Swapping residues in a nanobody against a KTSC domain-containing protein

The target is a KTSC domain-containing protein from Bacillus.

Target sequence: MAHRCSHPYRIYSRKVEWNVQKVIETEYHLHLYDDRVVAEDREFRLADIYDVSYREQSSFGFLYLHTNHGLYPYKVYISPEDFIRQYRIAAGKAY

Starting nanobody, numbered sequentially rather than by an antibody scheme: EVQLVESGGGLVQPGGSLRLSCAASGRTDDLDVMAWFRQAPGQEREFVAGILVYIGYPLYADSVRGRFTNSRDNSKNTLYLQMNSLRAEDTAVYYCAASLNFDFDRYRRPSEYLYWGQGTLVTVSS

In silico complex, binder last:
Amino acid sequence: MAHRCSHPYRIYSRKVEWNVQKVIETEYHLHLYDDRVVAEDREFRLADIYDVSYREQSSFGFLYLHTNHGLYPYKVYISPEDFIRQYRIAAGKAY
Amino acid sequence: EVQLVESGGGLVQPGGSLRLSCAASGRTDDLDVMAWFRQAPGQEREFVAGILVYIGYPLYADSVRGRFTNSRDNSKNTLYLQMNSLRAEDTAVYYCAASLNFDFDRYRRPSEYLYWGQGTLVTVSS
Repeated sequence: MAHRCSHPYRIYSRKVEWNVQKVIETEYHLHLYDDRVVAEDREFRLADIYDVSYREQSSFGFLYLHTNHGLYPYKVYISPEDFIRQYRIAAGKAY
Repeated sequence: EVQLVESGGGLVQPGGSLRLSCAASGRTDDLDVMAWFRQAPGQEREFVAGILVYIGYPLYADSVRGRFTNSRDNSKNTLYLQMNSLRAEDTAVYYCAASLNFDFDRYRRPSEYLYWGQGTLVTVSS
């Protein structure tokens, strides 16, 4: 099944190389489908998301999935304006 | 990198109060979450309280809800933990932790946190 759109986000983790721990950055994508949003390690049914919002900072921002289970922030470095618009179309919500 | 320094631990009687501080320094602009963990002797580190840095969204373990209040001074990059109605089971080393990510399903896991302080001892004893 083809997704409607995607948006990159980044996750930071520790990696041990040569007995030295360092923080590494990995890019993943949120994939929006007609009925769900799929992250690297989980899915959100659109029925369980009541809003998607964006808070911009100076060099990055947070895309928030507001769900009936909790609040899921995703750190983004490109404006997710198109992703939010497509989410609202798929969810049958007003702009 | 980020450095975290805790302070405010001490000896207090049951029913008493303490206020812990965690000062963050270094590259703090990217922090997503700051939290408190605690570890009693022979036990694993346990999540106590946390806060999403940019929106002030608070998180509490069930065992401390209503007794502990966290807050953050954005201008000082300092996380506070006001601990009231202290009990003997609150005795532990309290650690400040921080991360560049937040995961609502996993935030109680110590492995989700990238930066840790050295700890401050809280002893609740009569």

All structures and outcomes here are computed predictions, and none has been tested by experiment.

Problem 1. Would the binder bind better or worse after Y54->W + L100->I?

Solution. Far worse, by prediction. Binder Y54, in CDR2, lies against target Q57, F60 and F62, while L100, in CDR3, rests on target Y12. They also make backbone hydrogen bonds to target R55 and K75, respectively. After the swaps, the binder cannot be placed reliably. The larger ring or the branching near the backbone may fit badly, but their effects cannot be separated. The starting design remains the current lead.

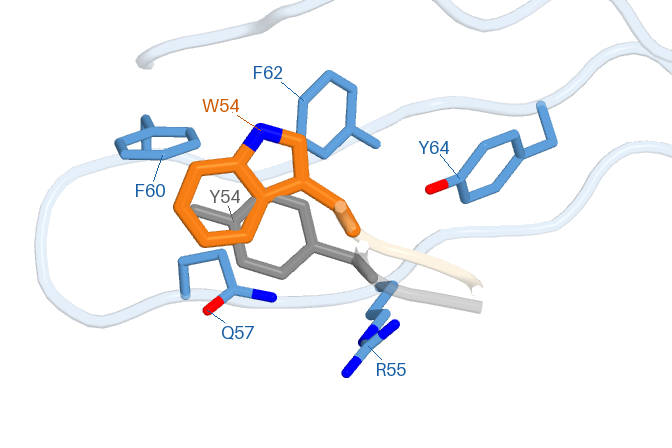
Y54->W beside target R55, Q57, F60 and F62, with the old side chain gray, the new one orange and target residues blue. These views use one predicted model apiece and draw its polar contacts as dashes; a bond that most other predictions lack is treated as absent in the text.

Problem 2. Suppose D32->L + L100->F were introduced. What would happen to binding?

Solution. It is predicted to improve, and both swaps enter the current lead. In CDR1, D32 touches target F62, whereas L32 also reaches target P73. F100 keeps the contact with target Y12 and adds V23. Both swaps plausibly cover nonpolar surface better. Elsewhere, binder D30 trades its backbone hydrogen bond to target K75 for a salt bridge, and L52 meets target L71, while Y54 and Y115 lose target F60 and V23, respectively.

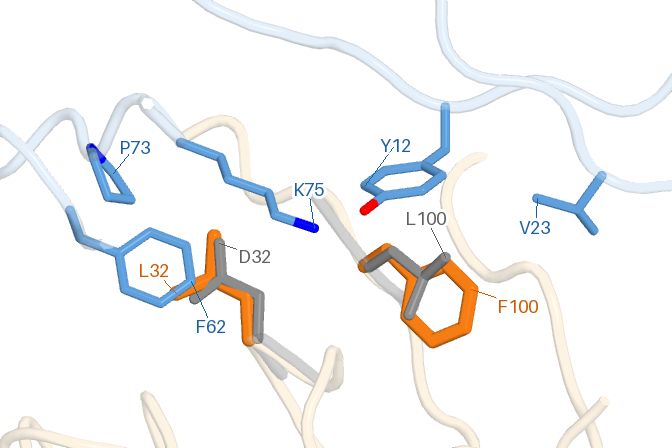
D32->L + L100->F with target Y12, V23, F62 and P73.

Problem 3. Explain what D29->Q + D30->V does to binding.

Solution. It severely impairs predicted binding, so the current lead stands. In CDR1, D29 only grazes target F60, but D30 pairs with target K75. The variant has no dependable modelled position. Valine cannot form that salt bridge, which is a plausible cause, though Q29 may contribute.

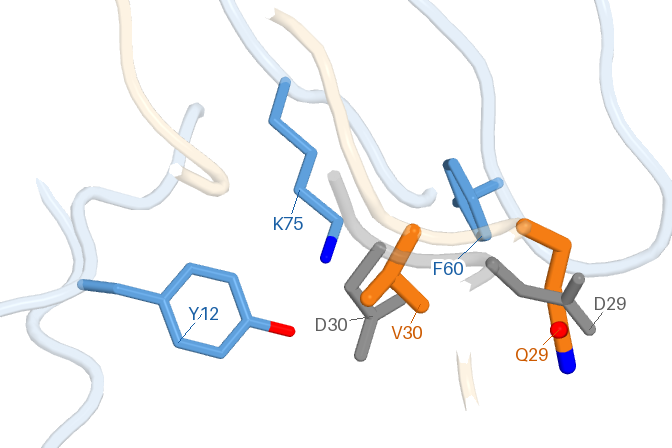
D29->Q + D30->V with target Y12, F60 and K75.

Problem 4. Would ordering D30->N + L52->S give me a better binder than I have now?

Solution. No, a much worse one is predicted, and neither swap is kept. Asparagine preserves the size of D30 but removes the charge facing target K75. Serine removes the nonpolar side chain that CDR2 residue L52 lays on target L71. No convincing complex emerges, and either loss could be responsible.

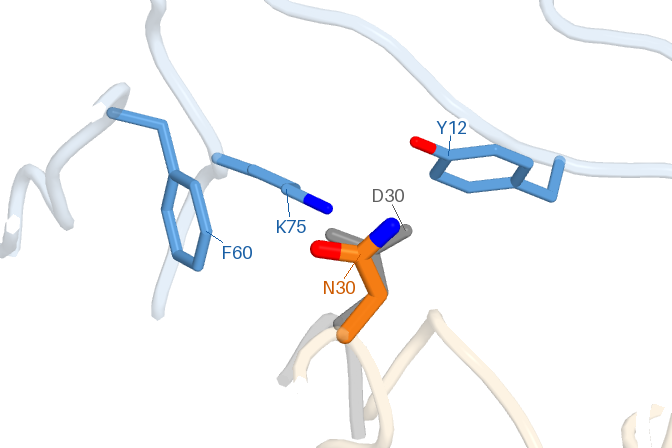
D30->N with target Y12, F60 and K75.

Problem 5. Would the binder bind better or worse after N101->L + D105->S?

Solution. Much worse, according to the prediction, so the pair is dropped. In CDR3, N101 touches target Y12 and hydrogen bonds to its backbone. D105 forms a salt bridge with target R42 and both touches and hydrogen bonds to target Y72. The variant's placement is uncertain, perhaps because leucine has no polar side-chain group and serine has no charge.

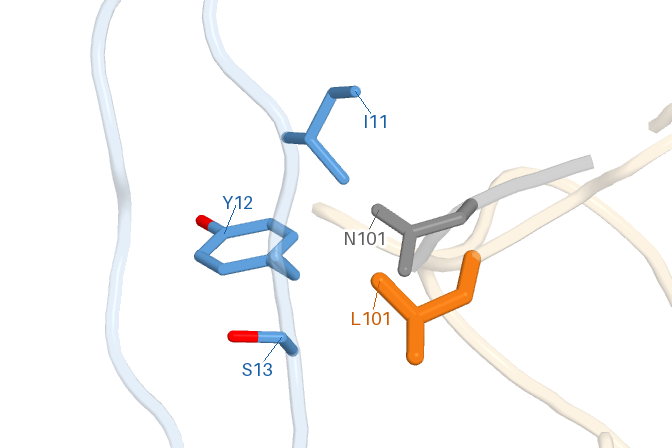
N101->L with target I11, Y12 and S13.

Problem 6. Suppose F102->W + L114->R were introduced. What would happen to binding?

Solution. It would be expected to weaken sharply, leaving the current lead in place. In CDR3, F102 sits on target P73, and L114 makes a backbone hydrogen bond to target R14. No trustworthy arrangement is found afterward. Tryptophan might crowd the proline, or the new arginine might be repelled by target R14.

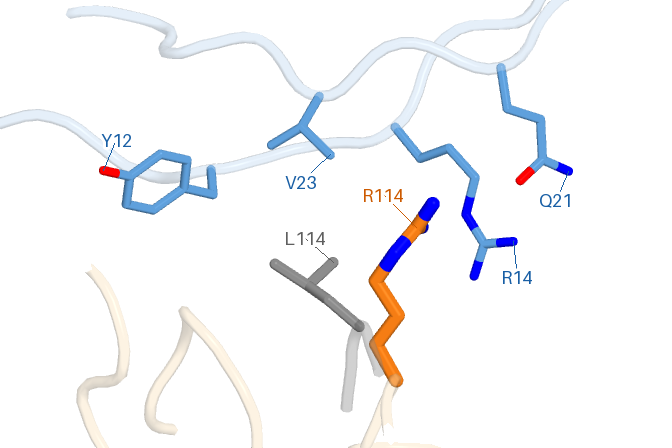
L114->R with target Y12, R14, Q21 and V23.

Problem 7. Explain what Y54->N does to binding.

Solution. It leaves predicted binding about unchanged and is not adopted. Y54 lies against target Q57 and F62. N54 touches target R55 and F62 and hydrogen bonds to Q57 and Y64, while binder L52 loses target L71. The new polar bonds may make up for the missing ring.

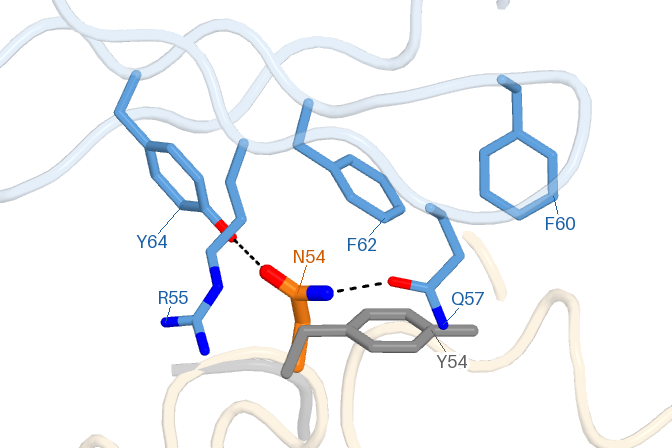
Y54->N with target R55, Q57, F62 and Y64.

Problem 8. Would ordering L32->F + Y54->N give me a better binder than the current lead?

Solution. No, the prediction is for a far worse binder, and the pair is discarded. F32 keeps target F62 and P73 and adds Y64, but N54 now touches only target F62. Binder Y115 regains target V23, and L52 loses target L71. Since Y54->N alone is neutral, L32->F appears harmful, at least in this pairing. Its ring may displace the asparagine from its hydrogen-bonding partners.

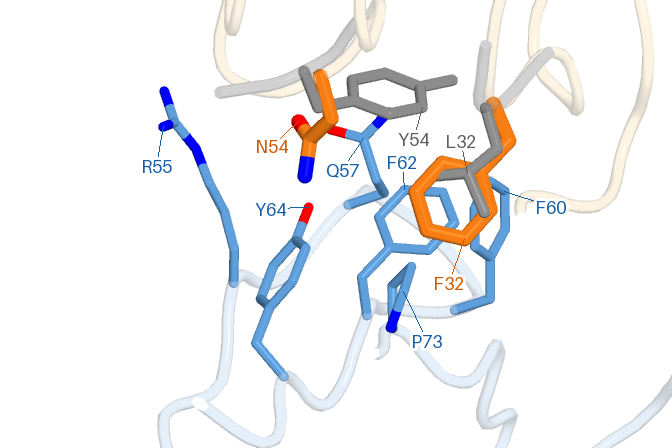
L32->F + Y54->N with target Q57, F62, Y64 and P73.

Problem 9. Would the binder bind better or worse after Y54->F?

Solution. Better, as modelled, and F54 joins the current lead. The ring keeps target Q57 and F62 and picks up F60, although binder L52 slips away from target L71. Only a hydroxyl is removed, which suggests that a plain ring settles more comfortably beside the target's phenylalanines.

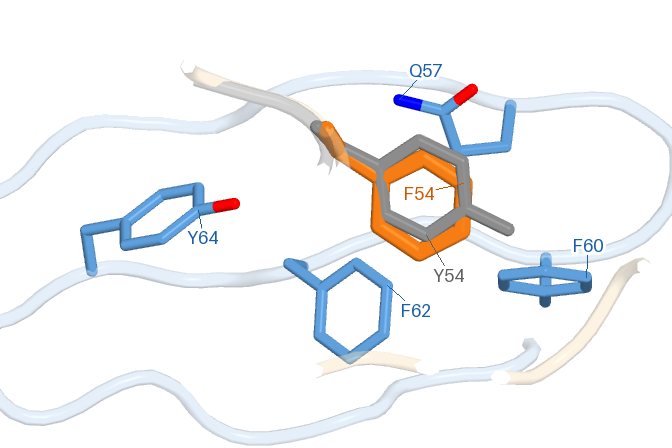
Y54->F with target Q57, F60, F62 and Y64.

Problem 10. Suppose F100->L + F104->Y were introduced. What would happen to binding?

Solution. Little change is predicted, so the current lead stays. L100 retains target Y12 but gives up V23. In CDR3, Y104 lies on target H69, G70 and Y72 just as F104 does, with no new bond from its hydroxyl. Both swaps may be mild, or their effects may cancel.

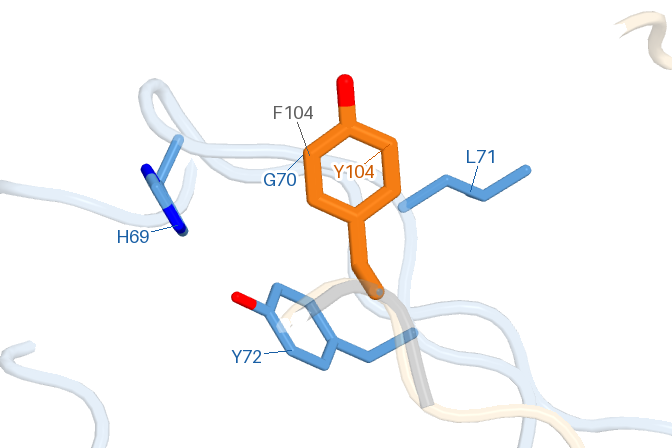
F104->Y with target H69, G70, L71 and Y72.

Problem 11. Explain what I55->T + D103->G does to binding.

Solution. It greatly weakens computed binding, and neither swap is retained. I55 in CDR2 leans on target Y64. D103 in CDR3 forms a salt bridge with target R42, despite lying near the like-charged target D41. The variant cannot be positioned with confidence. Threonine offers less nonpolar surface, while glycine removes the charge and may loosen the loop, so either could be at fault.

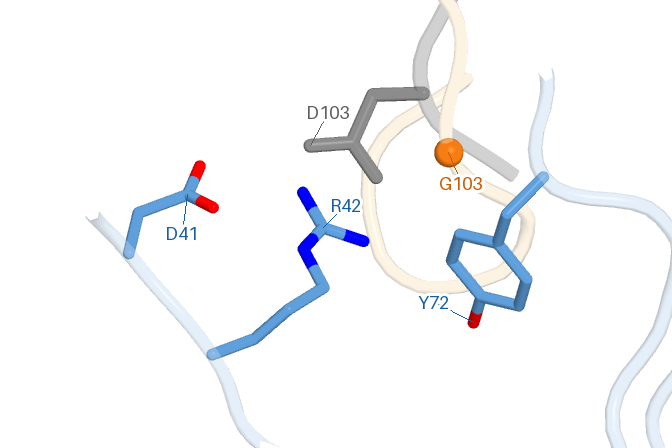
D103->G with target D41, R42 and Y72.

Problem 12. Would ordering N101->S + F104->H give me a better binder than I have now?

Solution. No, a far worse one is expected, and the current lead holds. N101 contacts target I11 and Y12 and bonds to the Y12 backbone, while F104 covers target H69, G70 and Y72. No reliable complex is obtained with the swaps. Serine may be too short to reach that backbone, but this round does not exclude a cost from histidine.

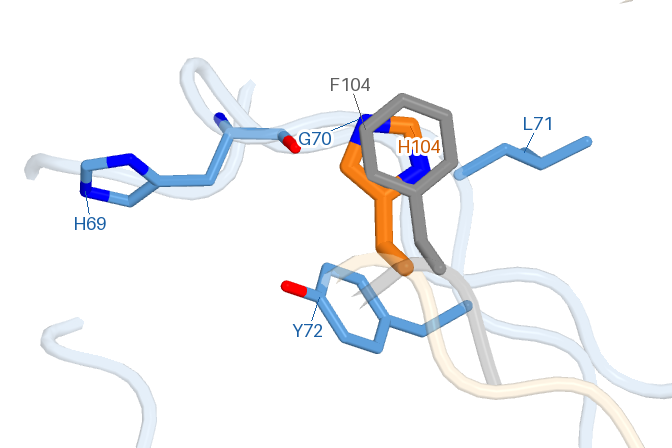
F104->H with target H69, G70, L71 and Y72.

Problem 13. Would the binder bind better or worse after L52->V + F100->L?

Solution. Far worse in the prediction, so both are set aside. V52 rests on target L71, which L52 only brushes, and L100 keeps target Y12 but loses V23. Binder D30 gains contact and a hydrogen bond with target Y12, but D105 stops packing against target Y72, and R106 loses its salt bridge to target D41. Because round 10 tolerates F100->L, suspicion falls on valine or the combination, possibly through a shift in CDR3.

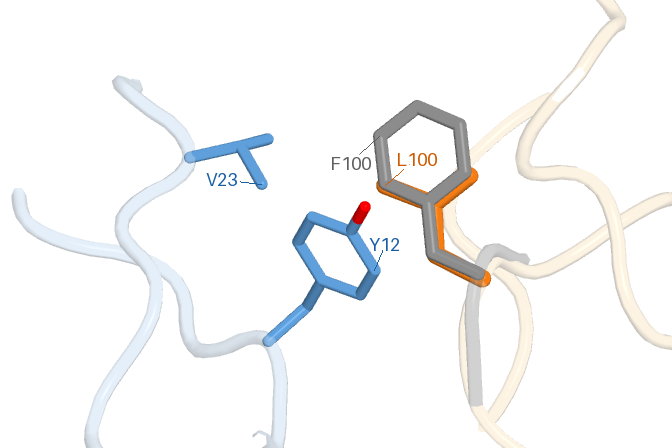
F100->L with target Y12 and V23.

Problem 14. Suppose F104->D + Y115->W were introduced. What would happen to binding?

Solution. Predicted binding hardly moves, and the swaps are not carried forward. D104 loses target H69, keeps G70 and Y72, and hydrogen bonds to the target's L71 backbone. In CDR3, W115 touches target V23 as Y115 does. Binder F100 loses that valine, while F54 gains a backbone hydrogen bond to target R55. Gains and losses seem to balance, so position 104 may not need a ring.

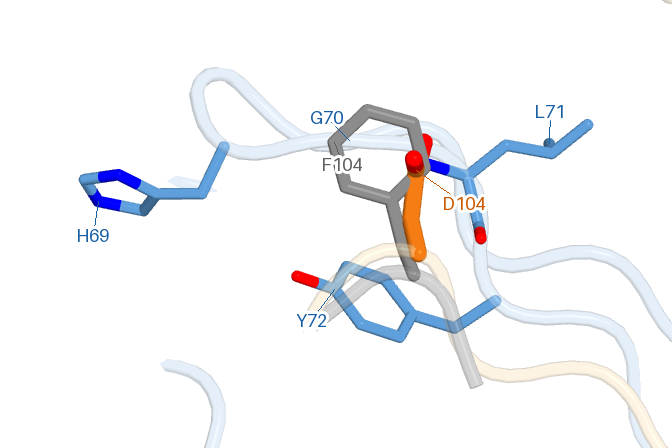
F104->D with target H69, G70, L71 and Y72.

Problem 15. Explain what D30->E + G56->N does to binding.

Solution. It enhances predicted binding, and both swaps pass into the current lead. E30 preserves the salt bridge to target K75 and also lies against target F60, plausibly thanks to its longer side chain. Position 56 in CDR2 has no consistent target contact before or after. The contacts point to glutamate, but an effect of N56 on loop shape cannot be ruled out.

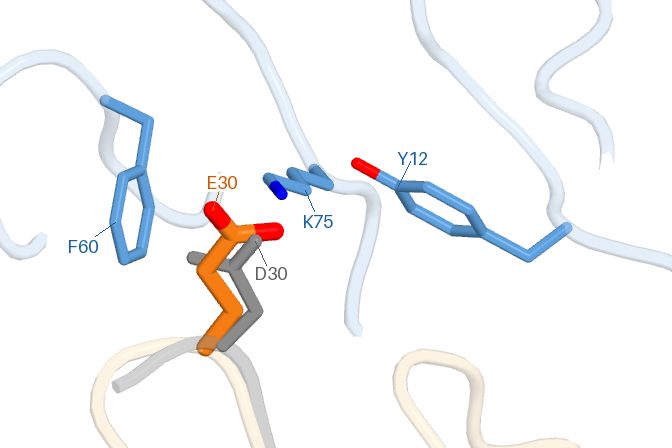
D30->E with target Y12, F60 and K75.

Problem 16. Would ordering F100->W give me a better binder than the current lead?

Solution. No, a worse binder is predicted, so F100 stays. Both rings touch target Y12 and V23, and binder E30 even gains a hydrogen bond to target Y12. The contacts do not explain the decline, though tryptophan may be too bulky here.

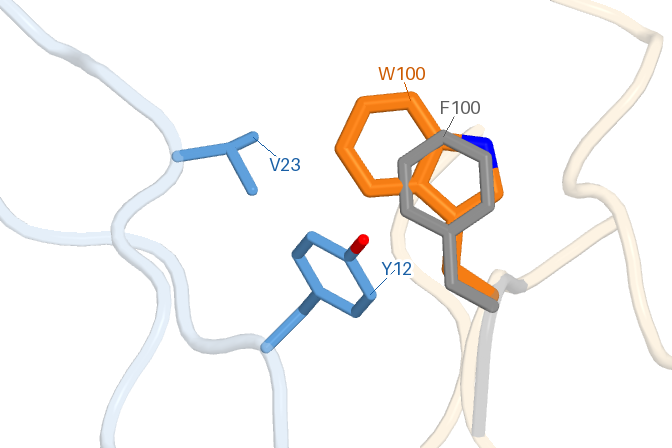
F100->W with target Y12 and V23.

Problem 17. Would the binder bind better or worse after E30->R + D105->E?

Solution. Much worse, as computed, and the current lead is unchanged. E30 touches target F60 and pairs with target K75, so arginine would bring like charges together. E105 keeps the charge of D105, but its extra length could upset the bonds to target R42 and Y72. With no credible placement of the variant, both explanations remain inferences.

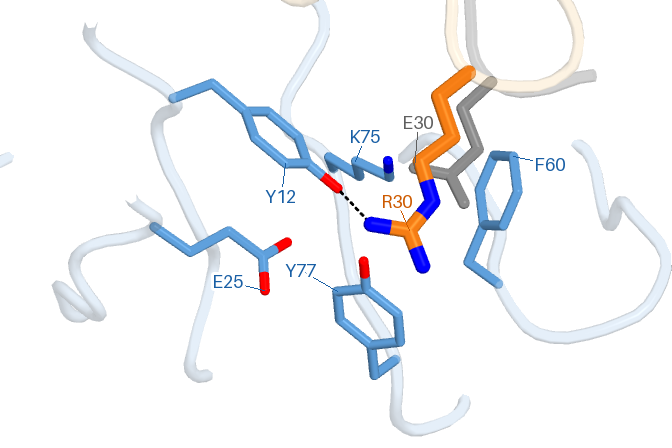
E30->R with target Y12, F60 and K75.

The best design overall carries D30->E + D32->L + Y54->F + G56->N + L100->F. It is predicted to bind far better than the start, and its interface is modelled with confidence.

Final sequence: EVQLVESGGGLVQPGGSLRLSCAASGRTDELLVMAWFRQAPGQEREFVAGILVFINYPLYADSVRGRFTNSRDNSKNTLYLQMNSLRAEDTAVYYCAASFNFDFDRYRRPSEYLYWGQGTLVTVSS

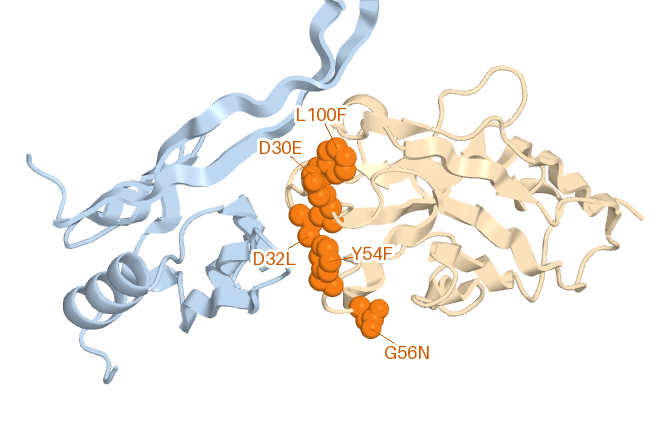
The whole final complex, with the target pale blue, the binder pale orange and side chains that differ from the start as orange spheres.

The predictions favor well-sized nonpolar side chains on the target's exposed strands. Binder L32 covers target F62 and P73, F54 meets target Q57, F60 and F62, and F100 spans target Y12 and V23. Around them, binder I55, Y57, F102 and Y115 rest on target Y64, L71, P73 and V23, respectively. Phenylalanine does best at binder position 54, where asparagine only matches tyrosine. Position 104 appears more permissive, accepting tyrosine or aspartate in the pairings tried.

They also favor keeping the polar anchors: an acid at binder position 30 for target K75, with glutamate in the best design, N101 for the target's Y12 backbone, D103 and D105 for target R42, and R106 for target D41.

They disfavor tryptophan at binder position 100 and phenylalanine at 32 alongside N54. Other warnings are less certain because they come from paired swaps: removing or reversing the acidic anchors' charges, lengthening D105, replacing N101, shrinking L52 or I55, putting tryptophan at 54 or 102, and placing arginine at 114. Overall, predicted binding to this target benefits from snug packing and matched charges more than from added bulk.